# Substitutions in a minibinder against a phage head completion protein

The target is a phage head completion protein from Eubacteriales.

Target sequence: MRLRNLKAYTLYKAKYVLDDERNQVLDGYEEIAHIYADIQPCKGEVKVQLYGKEITKYLTVYMNIQEGVEEGLYIEANGKYYEIQAIEKWQTHMRFDIKVVV

Starting minibinder sequence: SRLEELERKLREIINRVKERLKELRREFESGRMSKEEAMEAGIRAINEALDELEREGFPEDFEMRAFFELIEIFELIFGSPRQ

Every structure and outcome here is a computed prediction, not a laboratory measurement.

## 1. I71Q and P81K

With I71Q and P81K in the starting binder, the modelled interface deteriorates. In binder helix 3, I71 lies against target L6 and N64. Glutamine keeps both contacts and adds a hydrogen bond to the backbone of target Y36. In the binder's tail, however, P81 rests on target H34, I35 and Y36, whereas lysine finds no lasting partner. Binder R82 also loses its bond to the backbone of target E67. Loosening the tail may outweigh the new bond, though neither substitution is tested alone. The starting design remains the parent, the best design so far and the basis for the next mutant.

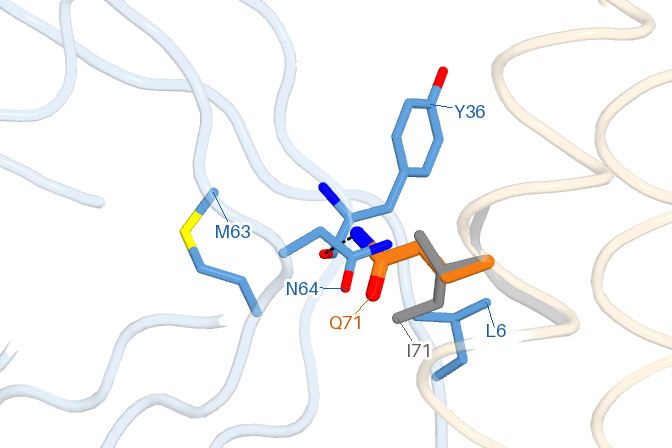
I71Q near target L6, Y36, M63 and N64, with the old side chain gray, the new one orange and target residues blue. These views use one predicted model apiece and draw its polar contacts as dashes; some don't hold up in repeat predictions, and the text doesn't count them.

## 2. E60L and F68D

The predicted effect of E60L and F68D is strongly negative, and the parent is kept. The mutant cannot be placed reliably on the target. In the parent, E60 touches target R2 and hydrogen-bonds to the backbone of target M1, while binder F68 nestles among target L3, Y62, M63 and H93. Leucine's side chain cannot hydrogen-bond, and aspartate brings a charge to a largely nonpolar site, so either could be responsible.

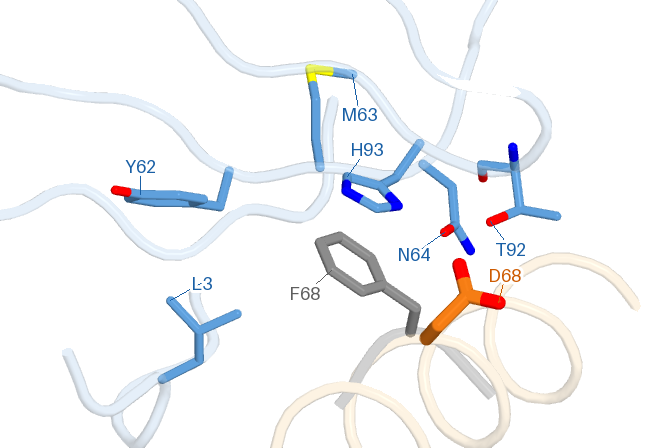
F68D, overlaid on the parent's pose, with target L3, Y62, M63 and H93.

## 3. E60D, E63F and I71T

Together, E60D, E63F and I71T are predicted to stabilize the complex. All lie in helix 3. The shorter D60 keeps the bond to the backbone of target M1 and gains a salt bridge to target R2. Binder position 63 gives up its own bridge to that arginine, but its new ring lies against target R2 and R4. Binder T71 only grazes isoleucine's former partners, and binder F67 exchanges target Y62 for A37.

A plausible reading is a better division of labour: aspartate supplies the charge, while phenylalanine offers a flat face to the arginines. The individual contributions are unresolved, and all three substitutions pass into the new parent.

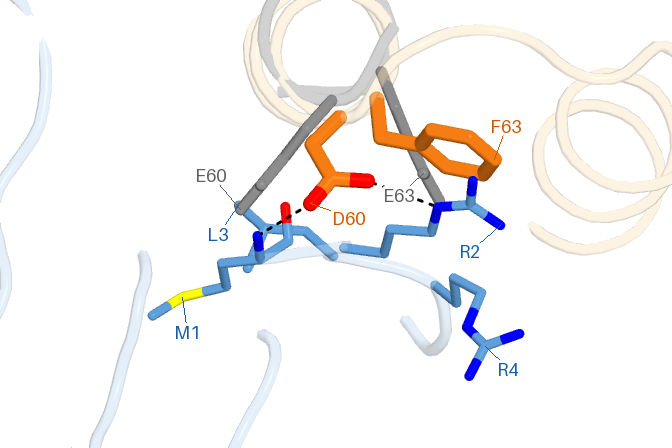
E60D and E63F beside target M1, R2, L3 and R4.

## 4. F67N, F74V and E75V

The modelled interface deteriorates sharply with F67N, F74V and E75V. No dependable binding arrangement emerges, and the parent stays. Its F67 covers target L3, L6, A37 and D38, and its F74 and E75 both meet target Y36. Small, polar asparagine probably cannot replace that broad ring. The valines also shorten the binder's reach, and their branching near the backbone suits a helix poorly.

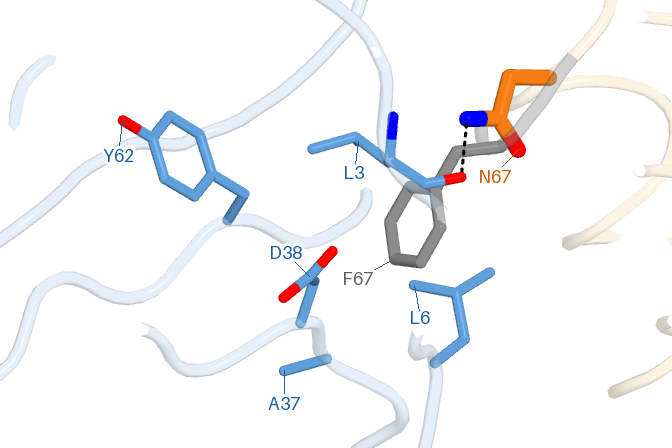
F67N among target L3, L6, A37, D38 and Y62.

## 5. I43R, D60N and F63Y

Combining I43R, D60N and F63Y is predicted to destabilize the complex greatly, so none is kept. With the mutant's placement uncertain, only the old contacts offer clues. In binder helix 2, I43 touches target L6 and Y36, an unpromising setting for a charged arginine. D60N removes the charge that pairs with target R2, and F63Y adds a hydroxyl to the ring beside target R2 and R4. The charge changes look the more disruptive, but that is a chemical inference.

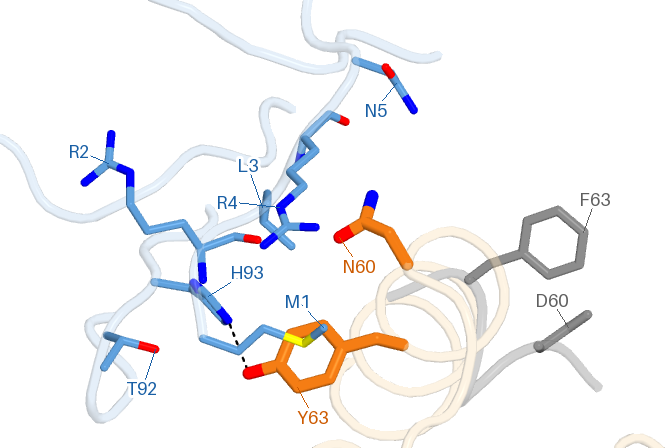
F63Y and D60N with nearby target residues, including M1, R2 and R4.

## 6. F74L and S80H

For F74L with S80H, the predicted effect is about neutral. Leucine maintains phenylalanine's contact with target Y36, suggesting that binder position 74 need not be aromatic. In the tail, S80 has no regular partner, whereas H80 hydrogen-bonds to target Q66. The backbone of binder G79 also bonds to target Y36. These additions bring no clear net gain, and the parent is unchanged.

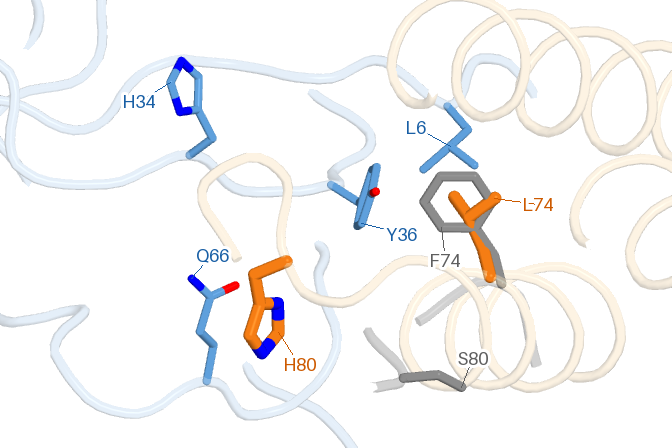
S80H and F74L near target L6, H34, Y36 and Q66, with the parent overlaid on the new pose.

## 7. E54D and R82G

E54D and R82G have a negative predicted effect and are dropped. In helix 2, the parent's E54 both lies along target R4 and forms a salt bridge with it. Aspartate bridges to target R2 and R4 but loses the close packing. Binder position 82 has no persistent contact before or after. The shorter acid or a more flexible tail might be costly, but the contacts do not settle the matter.

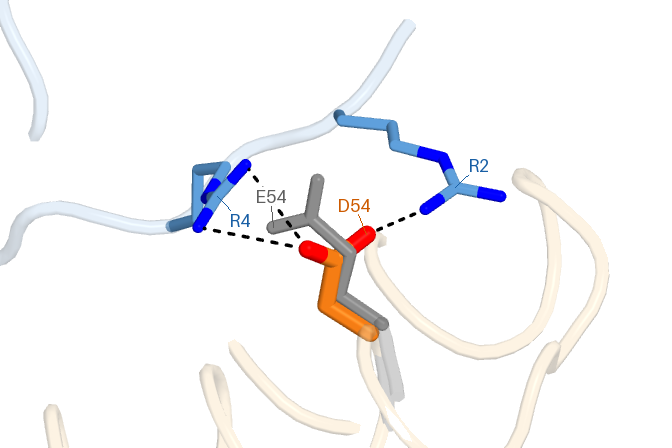
E54D beside target R2 and R4.

## 8. R44K and S80H

The modelled interface is essentially unchanged by R44K and S80H. Neither binder position holds a consistent contact with the target, in parent or mutant, and lysine preserves arginine's charge. The histidine bond seen in mutant 6 does not recur, so it seems to depend on context. The parent is retained.

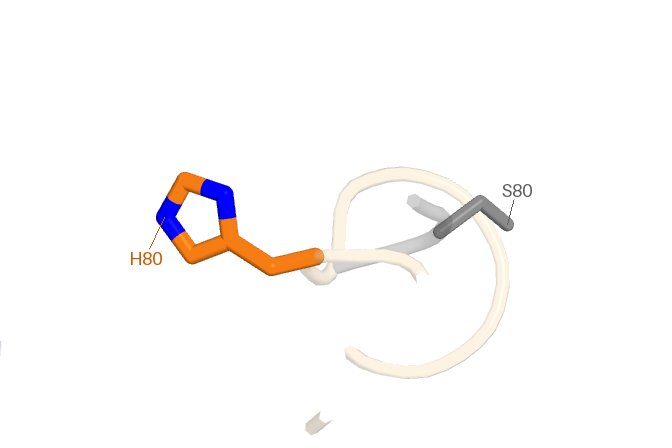
S80H, with the parent overlaid on the new pose and no target residue near enough to draw.

## 9. D60Y and F68P

Introducing D60Y and F68P is predicted to destabilize the complex severely. The mutant has no convincing docked position and is set aside. Tyrosine cannot reproduce the salt bridge from binder D60 to target R2. Proline removes the ring that meets target L3, Y62, M63 and H93. It may also distort helix 3 just where the binder backbone hydrogen-bonds to target N64.

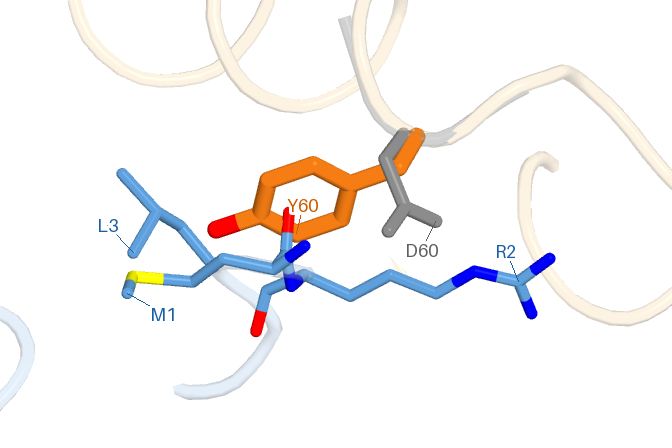
D60Y, overlaid on the parent's pose, beside target M1, R2 and L3.

## 10. D60K and T71I

With D60K and T71I, the predicted effect is again strongly negative. No trustworthy complex is obtained, and the parent stands. T71I replaces a light contact with target L6, Y36 and N64 by restoring an isoleucine that the starting binder accommodates. Suspicion therefore falls mainly on D60K, which puts a positive charge where an acid pairs with target R2, though it is not tested alone.

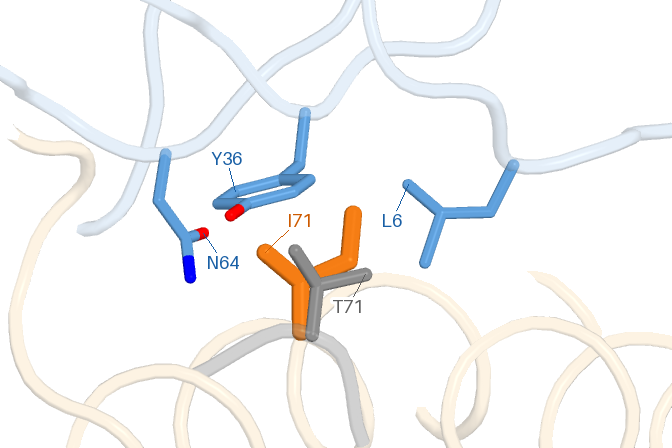
T71I near target L6, Y36 and N64.

## 11. F68Y and E75M

The modelled interface improves with F68Y and E75M. Binder Y68 keeps the contacts with target L3, M63 and H93 and the backbone hydrogen bond to target N64, although it no longer meets target Y62. Binder M75 touches target Y36, as glutamate does, and also reaches target Q66. Tyrosine seems to preserve the aromatic fit, while methionine may offer a better, uncharged packing surface. Either could account for the gain, and both enter the parent.

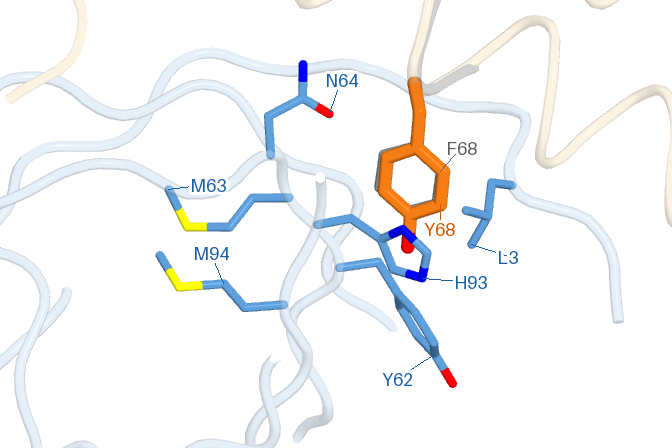
F68Y among target L3, Y62, M63, N64, H93 and M94.

## 12. E54L, D60Y and F67M

A large deterioration of the modelled interface follows E54L, D60Y and F67M. The mutant's position on the target is unresolved, and the parent is kept. There, E54 forms salt bridges with target R2 and R4, and binder D60 with target R2. Neither replacement carries a charge to sustain them. Flexible methionine may also cover target L3, L6, A37 and D38 less well than the binder's phenylalanine does.

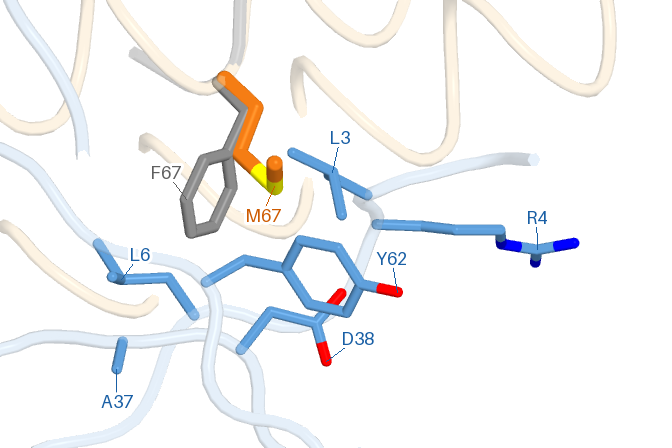
F67M, overlaid on the parent's pose, with target L3, L6, A37 and D38.

## 13. M64P and S80H

The predicted effect of M64P with S80H is positive, and this mutant becomes the parent. Binder M64 sits against target L3, whereas proline only brushes target M1 and L3. In place of the unengaged serine, binder H80 now leans on target Y36 and hydrogen-bonds to it, while binder M75 loses contact with that ring.

The histidine is a tempting explanation, but mutants 6 and 8 carry it without benefit. Proline might adjust the early part of helix 3, or the histidine might help only in this newer background. The contacts cannot distinguish these possibilities.

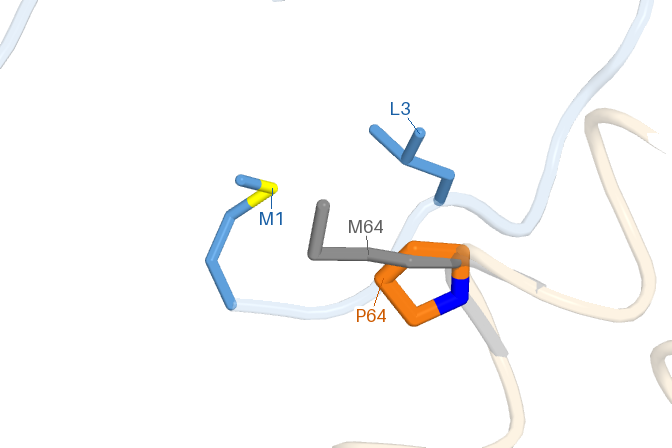
M64P beside target M1 and L3.

## 14. E54Y, F63Y and E72Q

E54Y, F63Y and E72Q are predicted to destabilize the complex and are not carried forward. Both tyrosines contact target R2 and R4, but the salt bridges from binder position 54 disappear. Binder position 72 skims target N64 before and after, while binder T71 loses its contact there. Lost charge pairing is the simplest explanation. Since Y63 still occupies its site here, the other substitutions in mutant 5 look likelier causes of that larger setback.

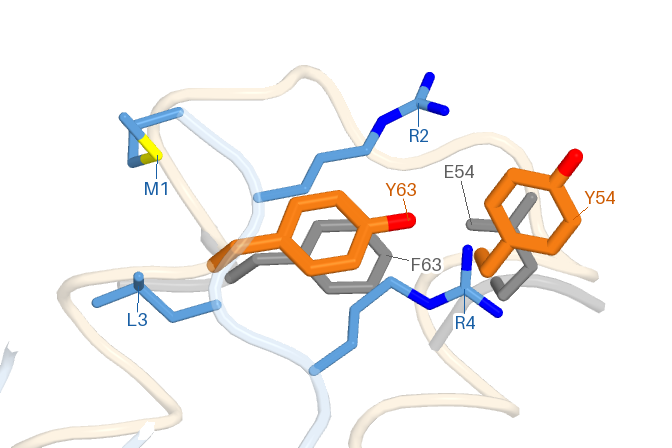
F63Y and E54Y next to target M1, R2, L3 and R4.

## 15. L50N and Y68V

Under L50N and Y68V, the modelled interface deteriorates greatly. No well-defined binding mode remains, so the parent continues. Its L50 lies along target R4, a reminder that arginine has a hydrocarbon stem as well as a charged tip. Asparagine is probably a poorer partner for that stem. At binder position 68, valine is likely too short to span target L3, M63 and H93.

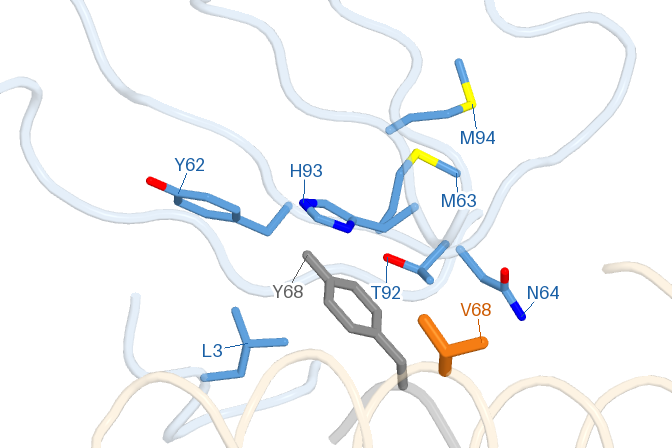
Y68V with surrounding target residues, including L3, M63, N64 and H93.

## 16. E54W and F63L

Pairing E54W with F63L has a strongly negative predicted effect, and both are discarded. Each new side chain still touches target R4, but neither retains target R2, and the salt bridges of binder E54 are gone. The tail also rearranges: binder H80 no longer rests on target Y36, while binder P81 settles against target H34 and Y36. Hydrophobic bulk appears to be a poor substitute for the acid and ring around these arginines.

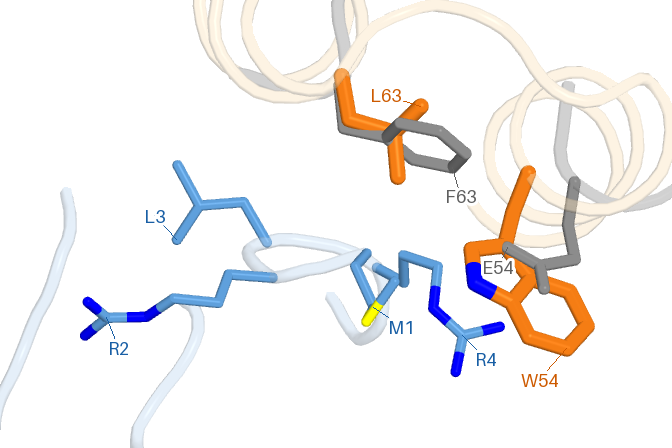
F63L and E54W alongside target M1, R2, L3 and R4.

## 17. F63V and T71E

The mutant carrying F63V and T71E is predicted to destabilize the complex markedly. It yields no reliable placement, leaving the parent as it is. Valine removes the broad face that the binder presents to target R2 and R4. Glutamate replaces a compact threonine against target N64 with a longer, charged chain, which may be hard to bury near target L6 and Y36. Both changes could contribute.

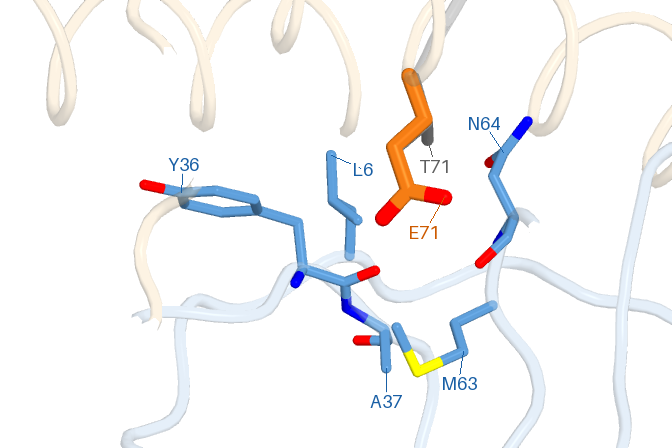
T71E, overlaid on the parent's pose, near target L6, Y36 and N64.

## 18. N47Y and F74Y

With N47Y and F74Y, the modelled interface deteriorates steeply, and the parent is retained. Its N47 contacts target N5 and L6 and hydrogen-bonds to the latter's backbone, while its F74 meets target Y36. The mutant docks differently. Both tyrosines touch target W90, and binder Y47 hydrogen-bonds to target T92 and H93. Perhaps a large ring cannot fit where asparagine approaches the target backbone. The new bonds belong to another arrangement and do not add to the original interface.

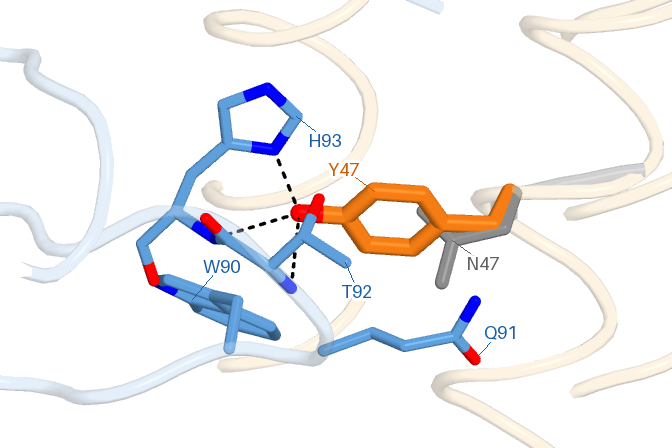
N47Y near target W90, Q91, T92 and H93, with the parent overlaid on the new pose.

## The overall best design

Mutant 13 is the best design, with a modelled interface greatly improved over the start. It carries E60D, E63F, M64P, F68Y, I71T, E75M and S80H.

Final sequence: SRLEELERKLREIINRVKERLKELRREFESGRMSKEEAMEAGIRAINEALDELEREGFPDDFFPRAFYELTEIFMLIFGHPRQ

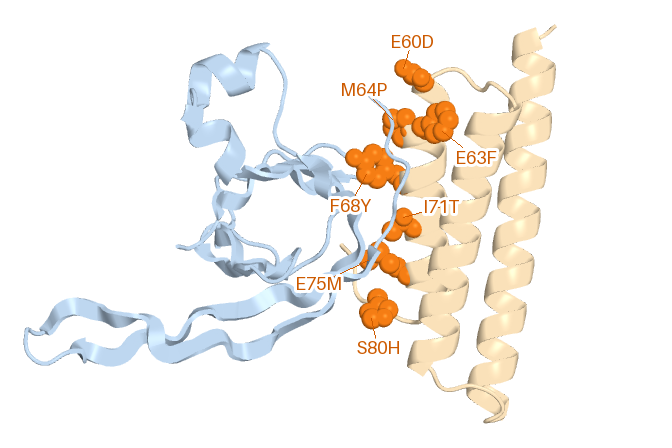
The whole final complex, with the target pale blue, the binder pale orange and side chains that differ from the start shown as orange spheres.

## What this target wants from a binder

Around target R2 and R4, the predictions favor charge pairing combined with packing. The binder supplies acids at E54 and D60, an aromatic face at F63 and a nonpolar side chain at L50. Every mutant that removes the negative charge at 54 or 60 fares worse, although each carries other substitutions, so these position-by-position preferences are inferences.

Around target L3 and L6 and the neighbouring strands, the predictions favor broad rings: phenylalanine at binder position 67 and tyrosine or phenylalanine at 68. Binder I43 and I46 cover target L6, and the small amide of binder N47 bonds to its backbone. Compact, uncharged T71 on the binder sits against target N64.

Target Y36 is met by nonpolar binder residues M39, I43 and F74, with leucine apparently tolerated at 74. Binder H80 can join them, but tail contacts vary and are a weak guide. Binder P64 and M75 belong to favorable combinations without having a demonstrated role of their own.

The predictions argue against neutralizing or reversing the binder's acids at 54 and 60, replacing its rings at 63, 67 or 68 with nonaromatic side chains, introducing charge at 43 or 71, and crowding position 47.